Student: Which surface of the target, a molybdenum cofactor guanylyltransferase from Alphaproteobacteria, does our helical minibinder cover?

The target sequence is MKTLGAMLAGGQSRRFGSDKAVAMLDGQTLLNHALAALRPHCDAVVIVGREGGIADWPRPDMGPLGAVAGALRHAAANGFGQVLTAPVDCVRLPADLRARLEPASAFLNSQPVVGLWSVAALDTLQAMLTGEDDHAVRAFARRVGARGVAVDFALTNINSAEDLARLAGDPG

The starting binder is MKFTPKERLMILVIAYYDALDNGVSEELYEAMQRVFDSLLKSNLSPKTRREAEELRKKFEEFWKESQ

Here is the predicted structure of the unmutated complex.
């Protein structure tokens, strides 16, 4: 099935212009590193929540689901059957990510914003975002019967002292 | 799970920017410093070593200003 990759690049936790998407590493932005990680799993990739990319729907400040809705609307309009979402701070995605998330809709238990969403879920998502419903990704996943997938720890989100201590103890 | 030196540096970049937004506990600061120590002991390209050292300097300055 034709799959649109959606890089979720809108920041919810910004302070005085801090924006990790434009942070440089090895001559490339963090955004570009994340796009490279996502691209092998998709037929095309779009950036959501930044100037020049796809807008959140129905407006900014709806949380991650606003970006997912914008991507699903774009996918439906452009002949894609499903959207694979990932955040800009993904360090590495499993090589078999696509196989683990098929059939849509499905998401990673440890990182729900990493998910494969059917365009058939769009109407439900739009109703949630215009109603009084909880805007959490897990609430959307439950509403559309999405499958939760377990993967190895720390694939895309290493941010606790315990995770970092583990990383320091295993230099590779 | 093993991460390459470049991936380890990417993890530190992300954690640094998260700290700018949310602050950093002493426990988290010390954990990040141990990752820097481990990374800088490894076999790094000159470019990666320079980037790690620059990030560590920014992180230490942030920590001092947060006290």
């Amino acid at each position: 099935m034709k799959t649109l990759g959606a890089m979720l690049a809108g920041g919810q936790s910004r302070r005085f212009g801090s924006d990790k998407a434009v942070a440089m590493l090895d001559g490339q932005t963090l955004l570009n590193h994340a796009l490279a990680a996502l691209r092998p799993h998709c037929d095309a990739v779009v950036i959501v929540g930044r100037e020049g990319g796809i807008a959140d729907w129905p407006r900014p400040d709806m949380g991650p689901l606003g970006a997912v809705a914008g991507a699903l609307r774009h996918a439906a309009a452009n002949g894609f059957g499903q959207v694979l979402t990932a955040p800009v701070d993904c360090v590495r995605l499993p090589a078999d990510l696509r196989a683990r998330l098929e059939p849509a809709s499905a998401f990673l238990n440890s990182q729900p914003v990493v998910g494969l969403w059917s365009v058939a879920a769009l109407d439900t998502l739009q109703a949630m975002l215009t109603g009084e419903d909880d805007h959490a990704v897990r609430a959307f996943a439950r509403r559309v019967g999405a499958r939760g997938v377990a993967v190895d720890f720390a694939l895309t989100n290493i941010n606790s002292a315990e995770d970092l201590a583990r990383l320091a103890g295993d230099p590779g | 799970m093993k991460f390459t030196p470049k991936e380890r540096l990417m993890i530190l970049v992300i954690a640094y920017y998260d700290a700018l937004d949310n602050g950093v506990s002493e426990e988290l600061y010390e954990a990040m410093q141990r990752v820097f120590d481990s990374l800088l002991k490894s076999n790094l390209s000159p470019k990666t070593r320079r980037e790690a050292e620059e990030l560590r300097k920014k992180f230490e300055e942030f920590w001092k200003e947060s006290q």

Tutor: It covers hydrophobic side chains, including the target's Leu25, Val91, Ile158, Leu164 and Leu167, bordered by the charged Lys20, Asp26, Arg92 and Asp170. All structures and binding effects here are predictions and may be mistaken. Substituted residues are always the binder's, and the partners they touch are the target's.

Student: What happens with Glu7 to Tyr and Glu27 to Trp?

Tutor: Computed binding goes down sharply. Glu7 lies against Val91 and forms a salt bridge with Arg92, while Glu27 touches Ala161. Tyrosine cannot supply that charge, and tryptophan may be too bulky, but the new design has no reliable placement on the target, so these are inferences.

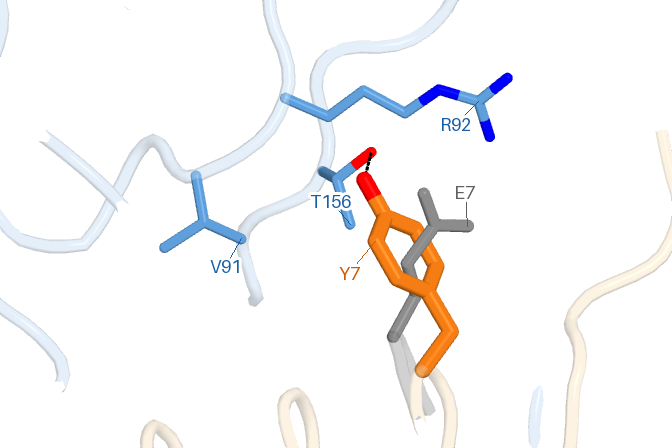
Glu7 to Tyr near Val91 and Arg92, with the old side chain gray, the new one orange and target residues blue. Throughout, dashed lines are the polar contacts of just the one model drawn; the description keeps to bonds found in a majority of the models.

Student: And Arg8 to Gln with Glu51 to Arg?

Tutor: The predicted effect is negative. Arg8, in the first helix, hydrogen-bonds to the backbone of Leu167, Asp170 and Pro171, and Glu51 to that of Asp26. The shorter, neutral glutamine may miss those partners, though the new arrangement is too uncertain to tell.

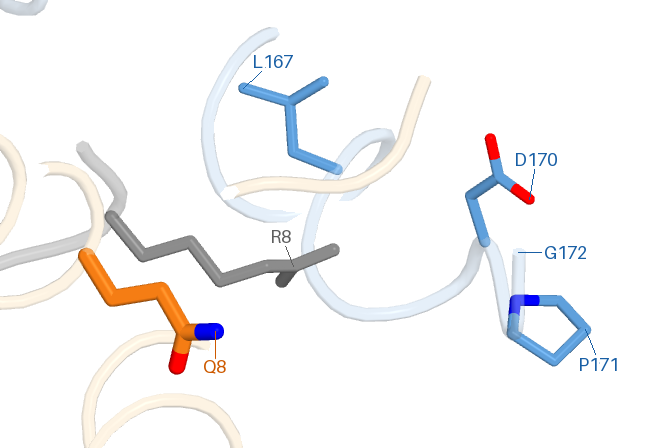
Arg8 to Gln beside the target's Leu167, Asp170 and Pro171.

Student: How about Phe3 to Gln, Leu9 to Asn and Ala31 to Val?

Tutor: The modelled interaction gets weaker. Phe3 reaches from the opening loop to Val91, Arg92, Ile158 and Leu167; Leu9 meets Leu25; Ala31 meets Ala161 and Leu164. Polar replacements may waste hydrophobic contact, and valine may crowd, but no dependable binding geometry emerges.

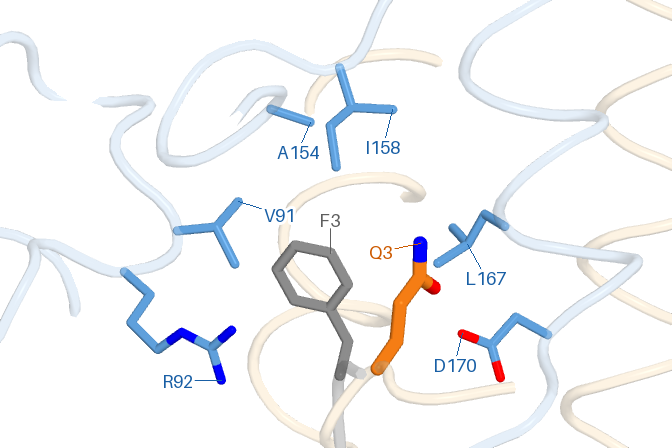
Phe3 to Gln, overlaid on the earlier pose, near the target's Val91, Arg92, Ile158 and Leu167.

Student: What about Glu7 to Asp, Asp18 to Val and Val35 to Ile?

Tutor: Computed binding goes down, leaving the binder's position unclear. Aspartate has less reach toward Arg92, valine cannot keep Asp18's salt bridge with Lys20, and isoleucine adds bulk where Val35 meets Leu164, Leu167 and Ala168. Any of these could contribute.

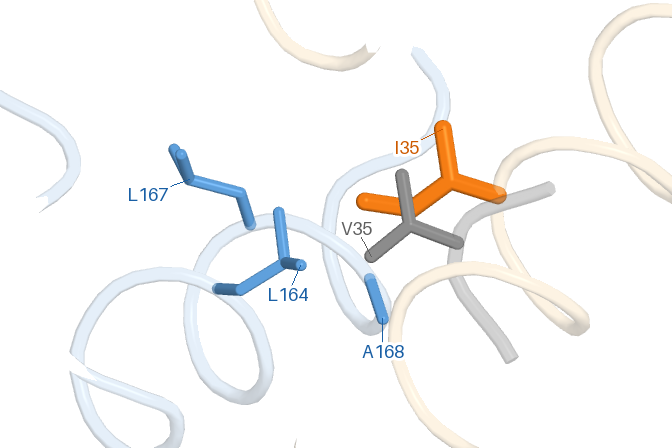
Val35 to Ile beside the target's Leu164, Leu167 and Ala168.

Student: And Arg8 to Lys alone?

Tutor: Computed binding is essentially unchanged. Lysine still touches Leu167 and bonds to Asp170's backbone, though the other backbone bonds disappear and the binder's Met10 loses Leu30. A long, positive side chain seems adequate here. The starting binder remains the current lead.

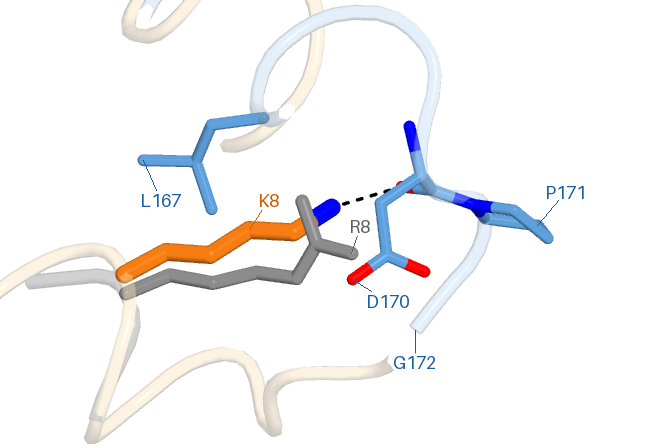
Arg8 to Lys near the target's Leu167, Asp170 and Pro171.

Student: What do Phe3 to Glu and Ile14 to Lys do?

Tutor: Their predicted effect is negative. Phe3 has largely hydrophobic partners, and Ile14 rests against Leu30 and Asp89. Burying charges there is probably costly, even with Asp89 available to lysine, but the new contacts cannot be established.

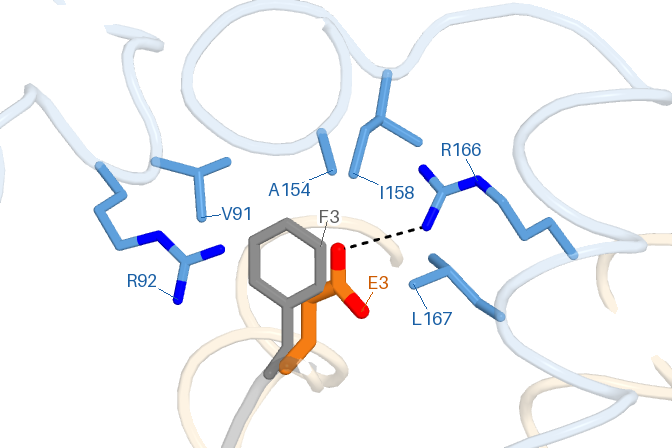
Phe3 to Glu near the target's Val91, Arg92, Ile158 and Leu167.

Student: And Ala31 to Glu with Glu51 to Arg?

Tutor: The modelled interaction gets much weaker, with no trustworthy placement. Ala31 sits against Ala161 and Leu164, where a longer, charged side chain may not fit. Arginine might seem suited to Asp26, yet both designs containing it fare worse, each with another substitution.

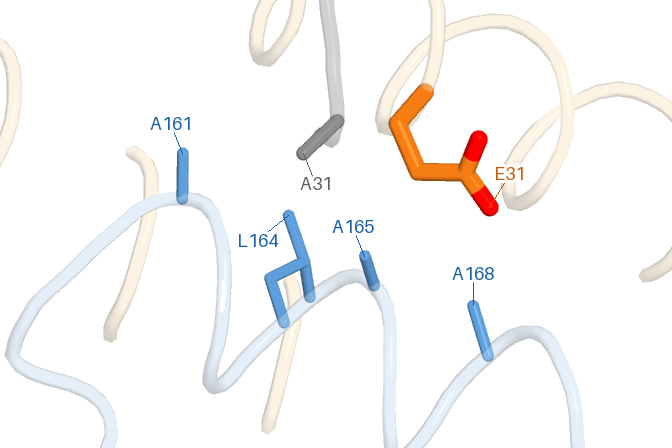
Ala31 to Glu facing the target's Ala161 and Leu164.

Student: What does Ser38 to Asn do?

Tutor: The predicted effect is neutral. Ser38, in the second helix, only grazes Ala168 and Pro171. Asparagine reaches far enough to hydrogen-bond to Ala168's backbone, but that brings no clear gain and is not kept.

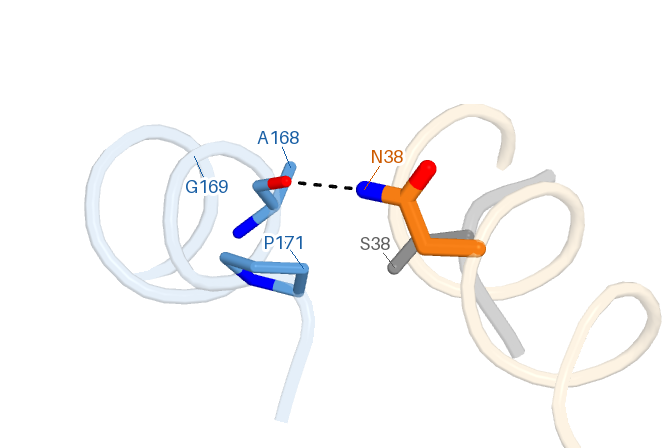
Ser38 to Asn beside the target's Ala168 and Pro171.

Student: How about Met1 to Ser, Ile11 to Val and Val13 to Phe?

Tutor: Computed binding goes up, making this the current lead. Val13 only brushes Ala23, whereas phenylalanine spreads across Ala23, Met24 and Leu25. Ser1 trades methionine's contacts with Phe153 and Leu155 for a hydrogen bond to Asp170, and the binder's Phe3 leaves Ile158 for Phe153 and Asp170. Val11 keeps Ile158 and Leu167 but loses Val91. The added aromatic contact plausibly helps, though no substitution is isolated.

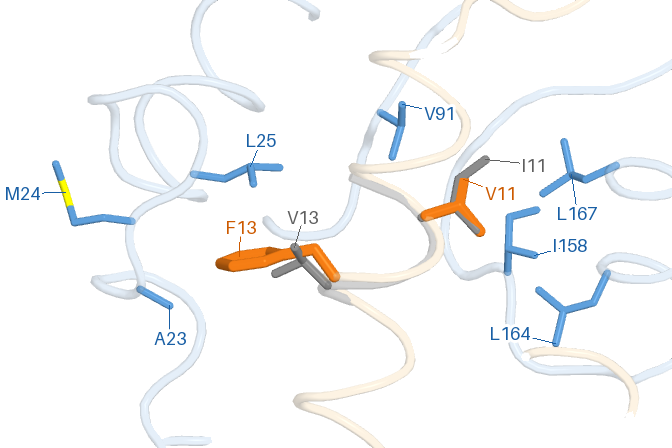
Ile11 to Val and Val13 to Phe with the target's Ala23, Met24, Leu25, Ile158 and Leu167.

Student: On that design, what about Glu7 to Asn, Glu27 to Val and Leu28 to Gln?

Tutor: The predicted effect is strongly negative, and the binding geometry becomes uncertain. Asparagine removes the charge paired with Arg92, valine alters the contact with Ala161, and glutamine puts a polar group where Leu28 meets Ser160 and Leu164. Every design replacing Glu7 fares worse, suggesting its salt bridge matters, although other substitutions always accompany it.

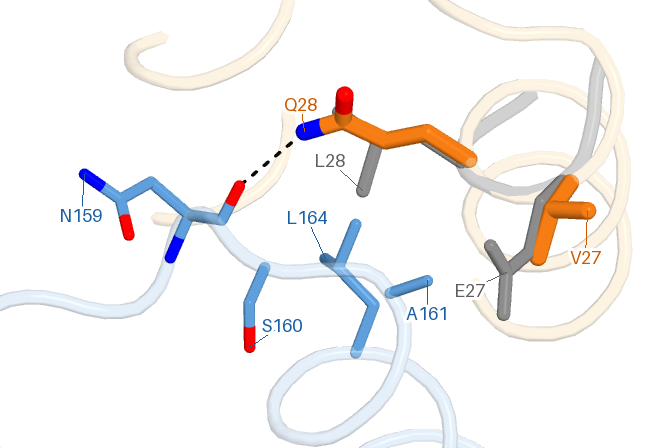
Leu28 to Gln and Glu27 to Val near the target's Ser160, Ala161 and Leu164.

Student: And Arg8 to Lys together with Ser38 to Asn?

Tutor: The modelled interaction gets stronger, and both are carried forward. Lys8 keeps the salt bridge to Asp170 that arginine makes in the current lead, and adds contact with Leu167. Asn38 bonds to the backbone of Ala168 and Asp170, which serine merely skims. Each is neutral alone in the starting binder, so the gain may depend on their pairing or on the intervening substitutions.

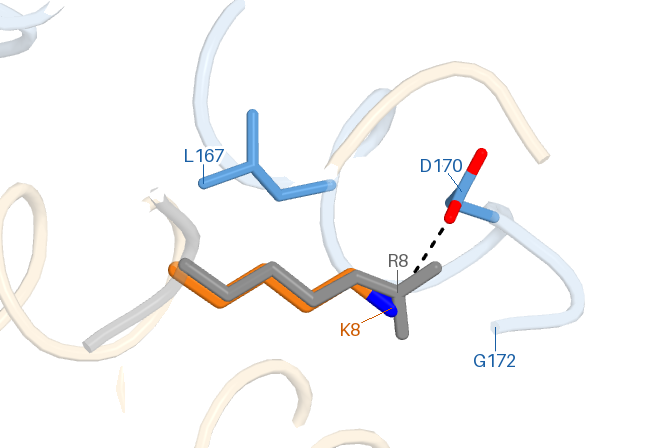
Arg8 to Lys beside the target's Leu167 and Asp170.

Student: What about Ser1 to Leu, Ala15 to Gly and Lys47 to Tyr?

Tutor: Computed binding goes down. Leu1 reaches Phe153 but gives up serine's hydrogen bond to Asp170. Tyr47, in the third helix, touches Asp26 without lysine's salt bridge. Neither residue at position 15 has a steady partner, though glycine may loosen the helix.

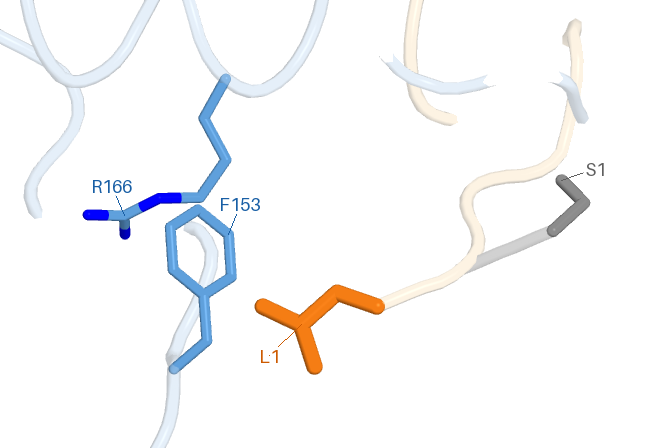
Ser1 to Leu near the target's Phe153 and Arg166, with the old binder overlaid on the new pose.

Student: And Lys6 to Phe?

Tutor: The predicted effect is positive, and this becomes the current lead. Lys6 scarcely reaches Asp26 by now, whereas phenylalanine lies against Leu25, Asp26 and His33. As the only substitution, it earns the credit, probably because its ring covers surface that the flexible lysine leaves exposed.

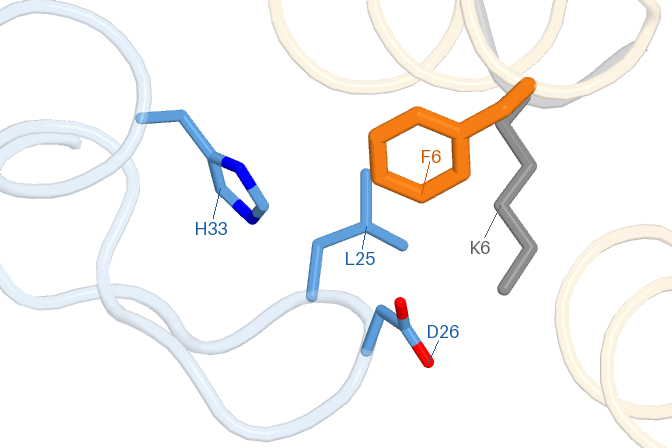
Lys6 to Phe beside the target's Leu25, Asp26 and His33.

Student: How do Leu9 to Ala, Phe13 to Leu and Met32 to Ile fare?

Tutor: The modelled interaction stays about level, so none is kept. Ala9 still touches Leu25, while Leu13 retains Ala23 but loses Met24 and Leu25. The binder's Lys47 also loses its salt bridge. Ile32 contacts Leu164 more fully than methionine, perhaps offsetting those losses.

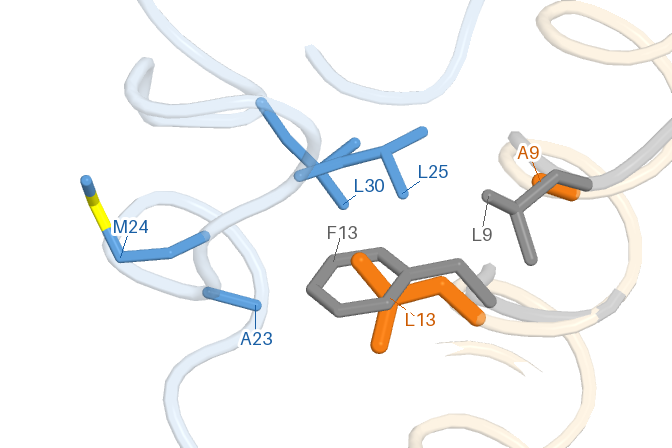
Phe13 to Leu and Leu9 to Ala near the target's Ala23, Met24 and Leu25.

Student: What about Leu28 to Ile?

Tutor: Computed binding goes up, and isoleucine stays. It keeps leucine's contacts with Ser160 and Leu164 and adds Ala161. The binder's Met32 now meets Leu164, while its Ala31 loses Ala161. Since the two side chains are equal in size, earlier branching probably gives a better fit.

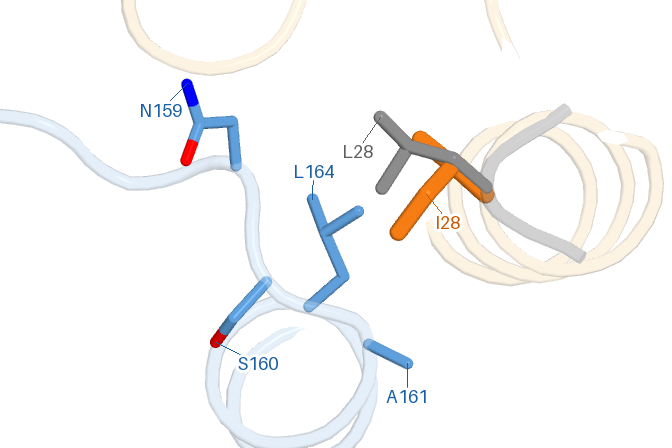
Leu28 to Ile against the target's Ser160, Ala161 and Leu164.

Student: And Val11 to Ile, Ala15 to Lys and Lys47 to Glu?

Tutor: The modelled interaction gets weaker. Ile11 regains Val91, and Lys15 forms hydrogen bonds with Asn159 and Ile158's backbone. However, Glu47 replaces the salt bridge to Asp26 with a like charge that hardly touches it. That may outweigh the added contacts.

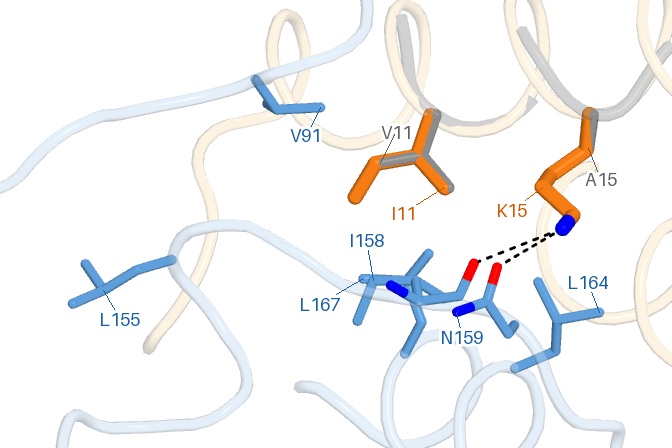
Val11 to Ile and Ala15 to Lys near the target's Val91, Ile158, Asn159 and Leu167.

Student: What happens with Met10 to Ile, Ile28 to Thr and Asn38 to Ser?

Tutor: Computed binding goes down steeply. Ile10 keeps His33 and Val91 but loses Leu25. The smaller, polar Thr28 only grazes Ala161 and Leu164. Ser38 bonds to Ala168 but not Asp170, and the binder's Lys8 loses its salt bridge to Asp170. These losses probably add up.

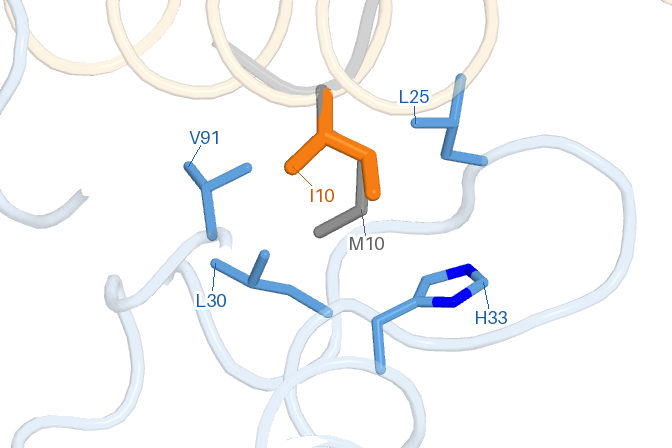
Met10 to Ile among the target's Leu25, Leu30, His33 and Val91.

Student: Which design is best overall?

Tutor: The one that introduces Ile28 and carries Ser1, Phe6, Lys8, Val11, Phe13 and Asn38. Its modelled interaction is far stronger than the starting binder's, with a confidently predicted interface.

Its sequence is SKFTPFEKLMVLFIAYYDALDNGVSEEIYEAMQRVFDNLLKSNLSPKTRREAEELRKKFEEFWKESQ

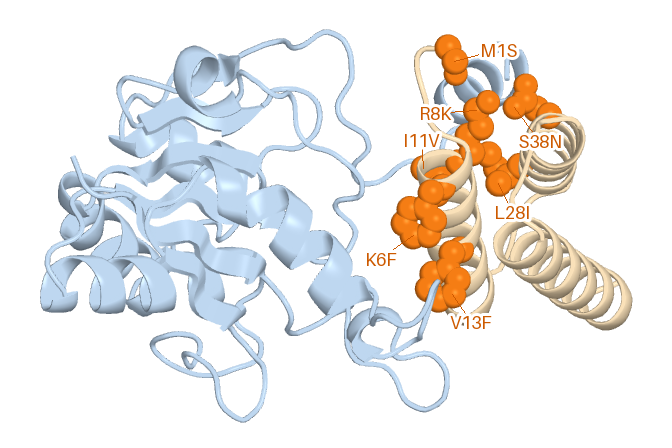
The final complex, with the target pale blue, the binder pale orange and side chains differing from the start as orange spheres.

Student: So what does this target want from a binder?

Tutor: The predictions favor well-fitted hydrophobic side chains, most clearly the binder's Phe6 against the target's Leu25 and His33, and its Ile28 against Ala161 and Leu164. The binder's Phe3, Met10, Val11, Ile14 and Val35 fill out the interface, with small Ala31 beside Leu164. Position 13 suits phenylalanine, though leucine is tolerated in one combination.

Around that core, they favor an acidic binder residue 7 for the target's Arg92 and 18 for Lys20, lysine at 47 for Asp26, and Ser1, Lys8 and Asn38 around Asp170. They disfavor polar or charged replacements at binder positions 3, 14, 28 and 31, and removing the charge at 7 or reversing it at 47 or 51, although those warnings all come from combined substitutions.